Biochemist: The target is a peptidase M23 domain-containing protein from a viral metagenome: MLIEMLMVSTTIVEPRLPLDENFIRDNKVNNTFGLVRNQKTKNHQGWDFEAPLGSPVYAIAPFSEHASGDHPNYGLWFAYKSINSGYIYFNAHLSYITPILEGTVGSVIGNVGNTGNAVNVKPHLHFEMRTEWSPGPGLKGRVSPAKTFGSWKKYLRPADNLESTNGGRVNDPFK

The starting antibody Fv, numbered sequentially along each chain, is: VH: EVQLVESGGGLVQPGGSLRLSCAASGFTLSDYQMSWVRQAPGKGLEWVSLIWSNGYTYYADSVKGRFIISRDNSKNTLYLQMNSLRAEDTAVYYCARREYSGGTLVWGQGTTVTVSS VL: DIQLTQSPSFLSASVGDRVTITCRASQGIYYALAWYQQKPGKAPKLLIYGASYLQSGVPSRFSGSGSGTEFKLTISSLQPEDFATYYCQQLANANSTTFGQGTRLEIK

Backbone model:
Amino acid sequence: MLIEMLMVSTTIVEPRLPLDENFIRDNKVNNTFGLVRNQKTKNHQGWDFEAPLGSPVYAIAPFSEHASGDHPNYGLWFAYKSINSGYIYFNAHLSYITPILEGTVGSVIGNVGNTGNAVNVKPHLHFEMRTEWSPGPGLKGRVSPAKTFGSWKKYLRPADNLESTNGGRVNDPFK
Amino acid sequence: EVQLVESGGGLVQPGGSLRLSCAASGFTLSDYQMSWVRQAPGKGLEWVSLIWSNGYTYYADSVKGRFIISRDNSKNTLYLQMNSLRAEDTAVYYCARREYSGGTLVWGQGTTVTVSS
Amino acid sequence: DIQLTQSPSFLSASVGDRVTITCRASQGIYYALAWYQQKPGKAPKLLIYGASYLQSGVPSRFSGSGSGTEFKLTISSLQPEDFATYYCQQLANANSTTFGQGTRLEIK
């Protein structure tokens, strides 16, 4: 039982990012998991992926269990439990929550927004890997997205001109 | 069970002011995005303003600087303060709640505002 | 701002006809679209959400399709109660909820 569960656990890899990587933009408002905010005095509960408002957010795993809501800080959010790994993938600051009941890899679960405490910031997806549905404040019940995506430096690069909590200088090389 | 009841409409002269109310029942108003949507006689639906659960507000360009959306959570009531009213503000005003999933609106019955000399 | 353009703006049809109303978005909104029916003196009534999900209590002759920038509302066999004005609504930009200009469907 344990060896079989461990072998299955170590071979299950979620096959994609929650966004199209061509829409992900560099920024300094968003980055990695852990004690990384406010000069390493505040925790960040996941990864932030800057992307244009309305960008589709994709399921990274198949699911049949999900939850959604509107939180003062997270804004519109959608979370689902991976059939493969059992992790709960929590997606926040959405502009739209797709009324989907179950999904596969690549199912659109919503759209990137700036809802909740992201109202004065460039649109981005706040993404968490959770071990429970409602872990509360801090890092409890959460693990680094690096566990499924690897190094954040591949995806969440510093922006040349994206240093602002209120939008600021954004350089979009795809325009 | 969910109900939105608008009130406060009426006849007002151009340049005047009016405050609309939307009494909510069957849910906690501050848990949802709430909107005002209007419809001029014979015309289509026009979004006017919204307030998020965290208190942030947005306005259509046609009303920005003149209209103020607000709420009183203790009375479970949404408001629209309309100032410097113009003839083109004549419309039925609907209060609406945005659903979390699917983002669709649950509508009130509307209250009529007529801006005329 | 995401703009919605409905076509046609006006449609004359007979009971029993199949009709299709199109809504085009100025940018991709994927599935973030709803359809409403409105009769004179009444608030809009939700028909379709998430581009293709039928609201409870809405007759199965109504259907929605499309994704991205082009969406369609289809009524497979018109009934007398279907003569109304129809609106699409974009939901992808939650900070400004906008509507198409409407399609008035009248009896021929």

Structural biologist: The structures and binding effects are computed, not measured, and may be mistaken.

Biochemist: The first round is light-chain G50->L + A92->L. G50 grazes target Y96 and P99, and the A92 backbone hydrogen-bonds to target S95. Is this an improvement or a regression?

Structural biologist: A large predicted regression, with no reliable binding pose. One leucine or both may crowd the target, but I can't separate their effects. The starting design remains the template, the best so far, on which each round builds.

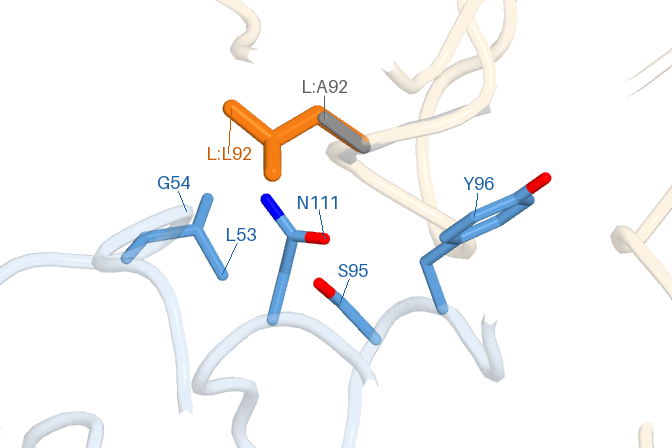
Light-chain A92->L is overlaid on the template's pose near target G54, S95 and N111, with the old side chain gray, the new one orange and the target blue. Dashes in these pictures mark polar contacts in a single prediction; the text counts only contacts that most of the models share.

Biochemist: Light-chain Y30 rests against target P56. After Y30->K, does the antibody bind more or less avidly?

Structural biologist: Far less avidly, the prediction says, and no convincing complex forms. Aromatic rings stack well on proline, and a flexible, charged lysine probably cannot supply that flat surface.

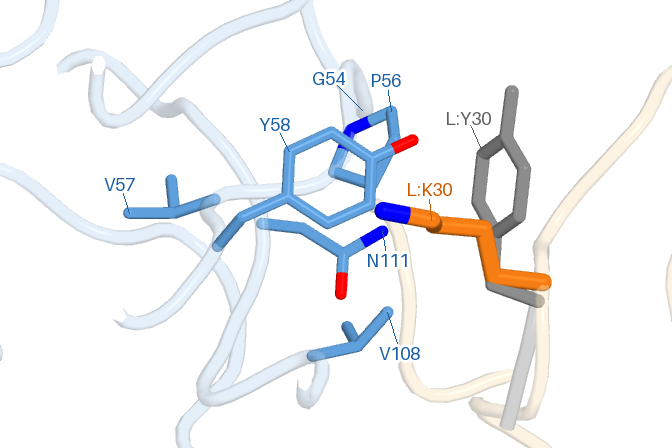
Light-chain Y30->K is overlaid on the template's pose near target P56, V108 and N111.

Biochemist: Light-chain L91 lies against target Y96, and light-chain N95 hydrogen-bonds to target N114. Is binding diminished with L91->A + N95->D?

Structural biologist: Yes, greatly diminished in the model, which leaves the pose uncertain. Alanine would cover less of the tyrosine, and aspartate lacks asparagine's side-chain hydrogen-bond donor. Either could be responsible.

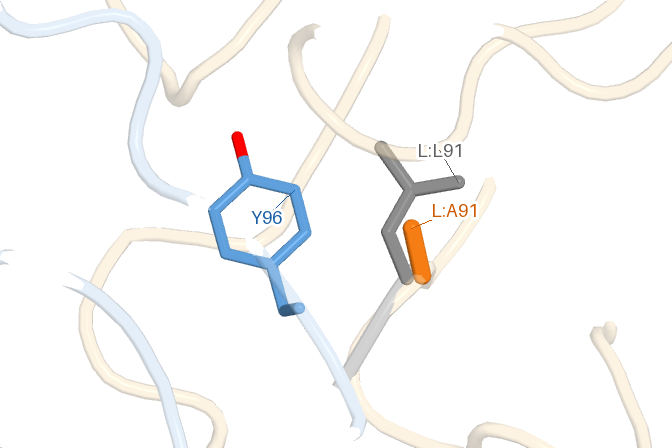
Light-chain L91->A is overlaid on the template's pose beside target Y96.

Biochemist: Heavy-chain R98 hydrogen-bonds to the backbone of target S95, while light-chain Y30 covers target P56. Would ordering R98->L + Y30->I give me a better binder?

Structural biologist: No, a much worse one is expected, with no dependable placement. Leucine cannot make arginine's hydrogen bond and isoleucine has no ring, so both replacements may contribute.

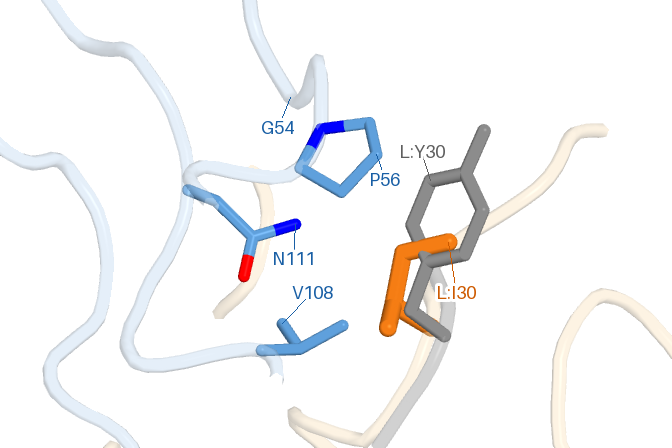
Light-chain Y30->I is overlaid on the template's pose near target P56 and V108.

Biochemist: I only have budget for improvements. Heavy-chain G102 makes a backbone-to-backbone hydrogen bond with target I97. Does G102->I qualify?

Structural biologist: It doesn't; predicted binding goes down. Isoleucine loses that bond and only brushes target Y96 and P99. Light-chain Y53 gains a hydrogen bond to the target P99 backbone, but heavy-chain S53 loses its bond to target D70. Glycine probably lets CDR-H3 approach closely enough to pair backbones.

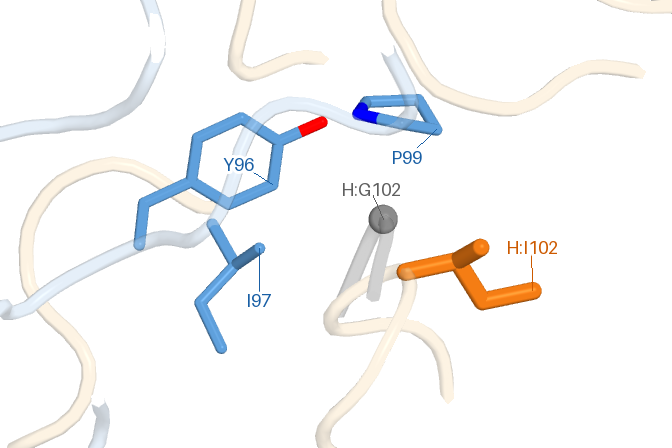
Heavy-chain G102->I is shown with target Y96, I97 and P99.

Biochemist: Heavy-chain N54 contacts target P72 and hydrogen-bonds to the backbone of target G116. Is N54->H an improvement or a regression?

Structural biologist: A severe regression, as computed, without a trustworthy pose. Asparagine bridges two target loops here, and the larger histidine ring may not fit that geometry.

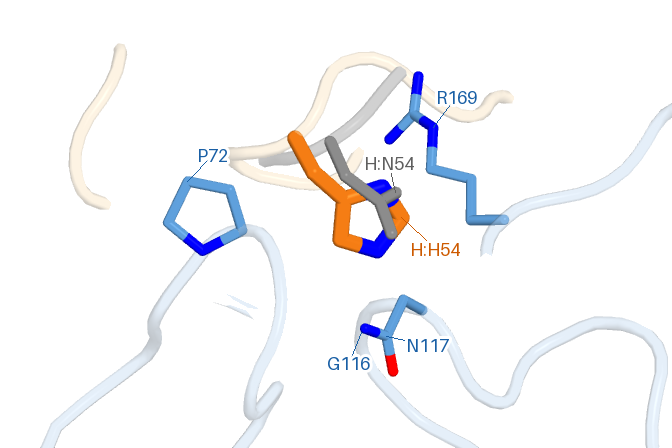
Heavy-chain N54->H is shown with target P72, G116 and N117.

Biochemist: Heavy-chain G103 just skims target Y96. Does the G103->M variant bind more or less avidly?

Structural biologist: Much less avidly, it seems from the modelling, which finds no settled complex. Although glycine contributes little contact, the loop may need its small size or backbone freedom.

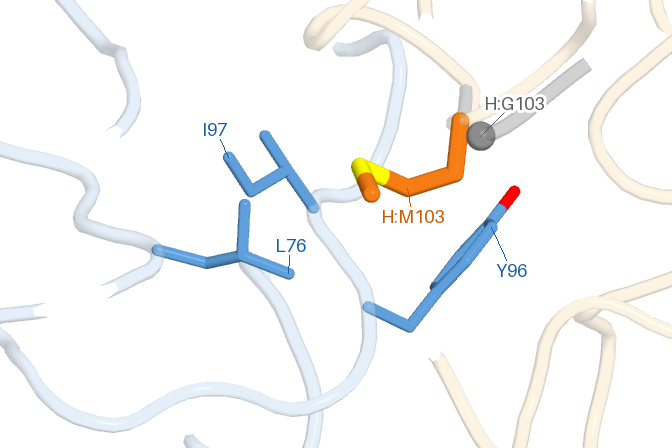
Heavy-chain G103->M is shown with target L76, Y96 and I97.

Biochemist: Heavy-chain Y58 lightly touches target N114 and V119, and heavy-chain Y100 lies over target G69 and D70. Does Y58->R + Y100->N diminish binding?

Structural biologist: No, predicted binding is about the same, so the template stays. The arginine hydrogen-bonds to the target V119 backbone, while the asparagine only grazes target D70, L76 and I97. The new bond may offset the lost packing.

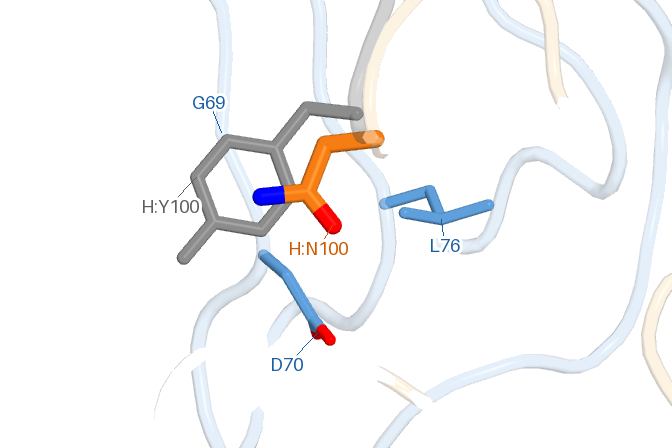
Heavy-chain Y100->N is shown with target G69, D70 and L76.

Biochemist: Heavy-chain W52 presses against target L76 and T115, and heavy-chain G103 skims target Y96. Would W52->L + G103->V be a better binder to order?

Structural biologist: No, a far worse one by prediction, and its position on the target is unresolved. Leucine offers less surface than tryptophan, and valine may disturb the loop as methionine seems to. Either might suffice.

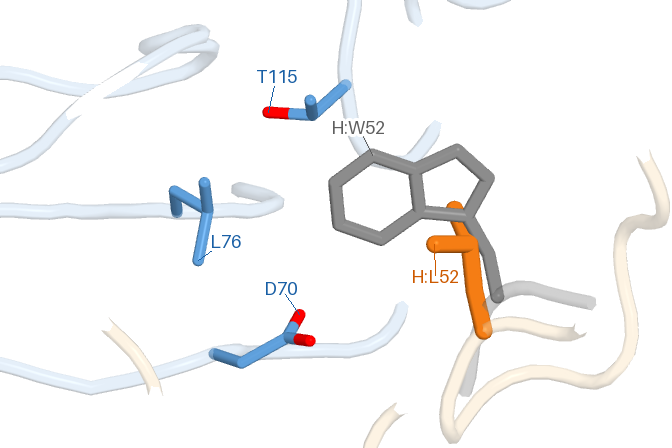
Heavy-chain W52->L is overlaid on the template's pose near target D70, L76 and T115.

Biochemist: Heavy-chain D31, in CDR-H1, makes only glancing contact with target D70. Does D31->P earn a place in my budget?

Structural biologist: It doesn't; computed binding is flat. Proline keeps the same faint contact, suggesting that this peripheral side chain contributes little.

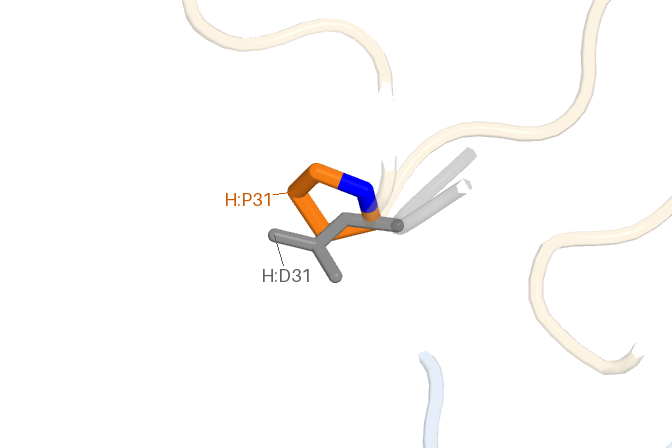
Heavy-chain D31->P is shown with no target residue close enough to draw.

Biochemist: Heavy-chain R98 and the backbone of light-chain A92 both hydrogen-bond to target S95. Is R98->I + A92->F an improvement or a regression?

Structural biologist: A major predicted regression, with no credible pose. Losing the arginine's bond is again a plausible cause, though the rigid phenylalanine ring could also fit poorly.

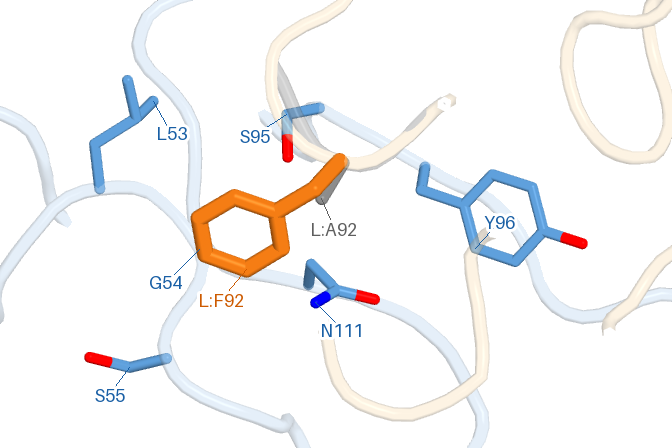
Light-chain A92->F is overlaid on the template's pose near target G54, S95 and N111.

Biochemist: Light-chain T97, in CDR-L3, has no lasting contact with the target. After T97->Y, is binding more or less avid?

Structural biologist: More avid, according to the prediction, and this variant becomes the template. Tyrosine makes no consistent target contact either, so the contacts don't explain the gain.

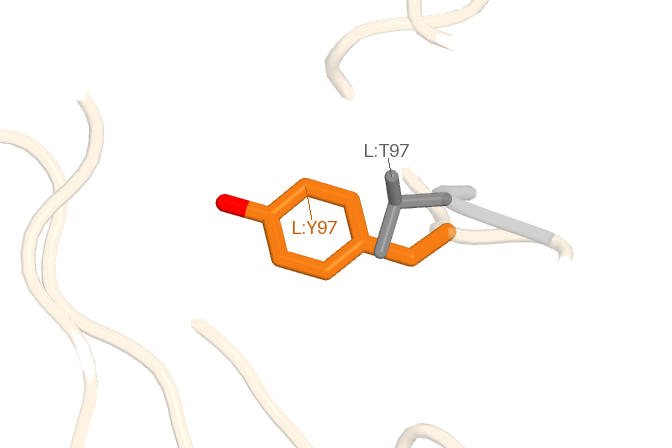
Light-chain T97->Y is shown with no target residue close enough to draw.

Biochemist: In this template, the light-chain I29 backbone hydrogen-bonds to target N111, and light-chain L91 meets target Y96. Is binding diminished by I29->T + L91->I?

Structural biologist: Yes, modelled binding is diminished. The new isoleucine still contacts target Y96, but threonine only brushes target N111, and heavy-chain G102 loses a backbone hydrogen bond to target Y96. Since the lost bonds involve the antibody's backbone, either replacement may be shifting the loops.

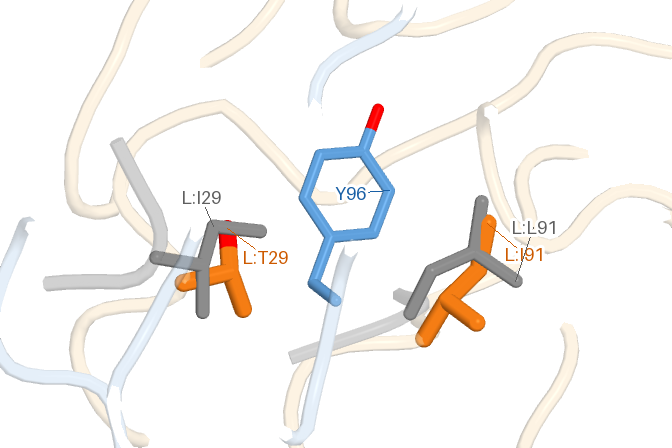
Light-chain I29->T + L91->I is shown with target Y96.

Biochemist: Heavy-chain R98 bonds to the target S95 backbone, and light-chain G50 grazes target Y96 and P99. Would ordering R98->A + G50->E get me a better binder?

Structural biologist: No, expect a much worse one, with no well-defined complex. Alanine cannot keep the bond, and glutamate brings bulk and charge toward two rings. Every round altering either position fares badly, but none changes one alone.

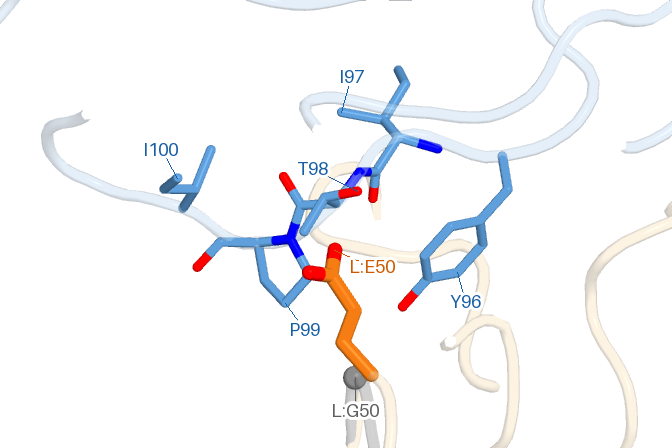
Light-chain G50->E is overlaid on the template's pose near target Y96, T98 and P99.

Biochemist: Light-chain Y30 and Y53 rest on target P56 and P99, respectively. Does Y30->R + Y53->L qualify for my budget?

Structural biologist: It doesn't; predicted binding falls. Leucine stays against target P99, but arginine only skims target P56, V108 and N111. Heavy-chain R98 and G102 lose their hydrogen bonds to target S95 and Y96, and light-chain Y31 comes away from target V108. Given the lysine result, I suspect the missing ring at light-chain 30.

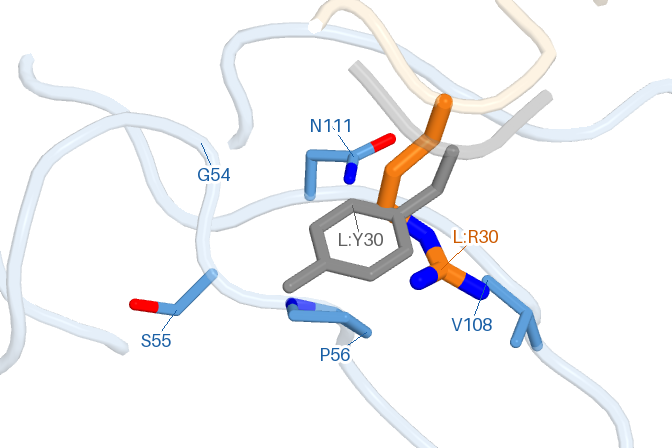
Light-chain Y30->R is shown with target P56, V108 and N111.

Biochemist: Heavy-chain Y100 covers target G69 and D70. Is Y100->F an improvement or a regression?

Structural biologist: A regression, as modelled. Phenylalanine covers the same residues, so the contacts offer no explanation. The hydroxyl may suit this partly polar surface, though no hydrogen bond from it is evident.

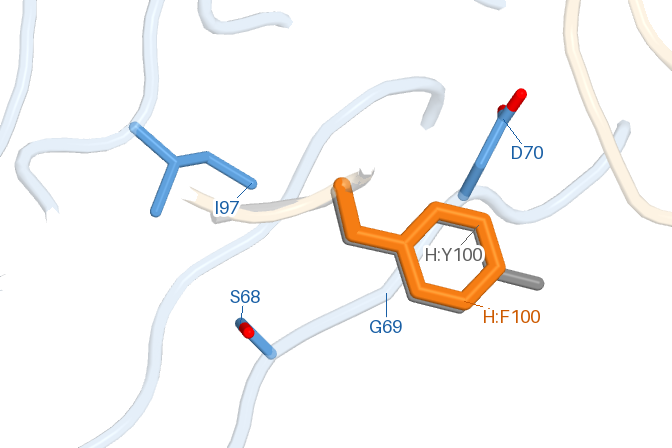
Heavy-chain Y100->F is shown with target S68, G69, D70 and I97.

Biochemist: Light-chain A92 bonds through its backbone to target S95, and light-chain N93 leans on target L53. After A92->L + N93->D, does the antibody bind more or less avidly?

Structural biologist: Far more avidly, by prediction, making this the template. Leucine keeps the backbone bond and adds packing against target G54 and N111, while aspartate has no stable target contact. Heavy-chain G102 loses its bond to target Y96, and light-chain Y31 and A94 lose their packing against target V108 and S95.

Leucine plausibly fills space that alanine leaves empty, though the gain belongs to the pair. Because the same leucine appears in the first round, light-chain G50->L now looks the likelier problem there.

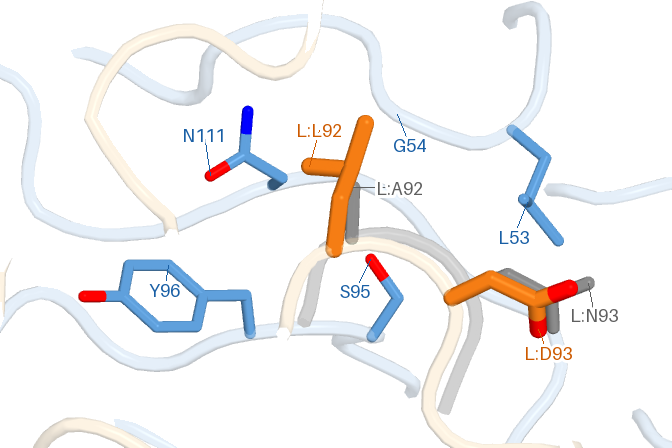
Light-chain A92->L + N93->D is shown with target L53, G54, S95 and N111.

Biochemist: Which design comes out best overall?

Structural biologist: The one carrying light-chain A92->L + N93->D + T97->Y. It has a confidently modelled interface and is predicted to bind far better than the start: VH: EVQLVESGGGLVQPGGSLRLSCAASGFTLSDYQMSWVRQAPGKGLEWVSLIWSNGYTYYADSVKGRFIISRDNSKNTLYLQMNSLRAEDTAVYYCARREYSGGTLVWGQGTTVTVSS VL: DIQLTQSPSFLSASVGDRVTITCRASQGIYYALAWYQQKPGKAPKLLIYGASYLQSGVPSRFSGSGSGTEFKLTISSLQPEDFATYYCQQLLDANSYTFGQGTRLEIK

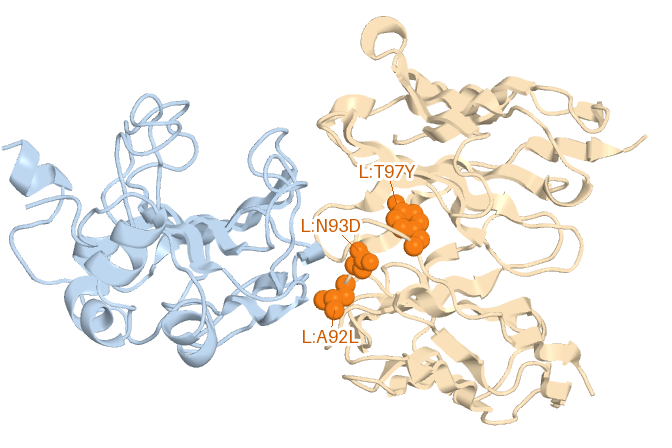
The whole final complex shows the target in pale blue, the antibody in pale orange and the replaced side chains as orange spheres.

Biochemist: What does this target want from a binder?

Structural biologist: The predictions favor aromatic and aliphatic side chains laid over its strands and loops, together with hydrogen bonds to its backbone. On the heavy chain, that means W52 against target L76 and T115, Y56 against target V119, and tyrosine rather than phenylalanine at 100. Compact, polar S53 and N54 bond to target D70 and the target P72 and G116 backbones, while the long R98 reaches target S95. Glycines are favored at heavy-chain 102 and 103, where the loop pairs with target I97.

On the light chain, they favor a ring at 30 against target P56, Y49 and Y53 around target P99, and A32 and L91 against target Y96. The predicted gains come from CDR-L3: leucine at 92 together with aspartate at 93, and tyrosine at 97 for reasons the contacts leave open.

The clearest things to avoid are bulk at heavy-chain 102 or 103, histidine at heavy-chain 54 and lysine at light-chain 30. Removing heavy-chain R98 or enlarging light-chain G50 also looks unfavorable, although that evidence comes only from paired replacements.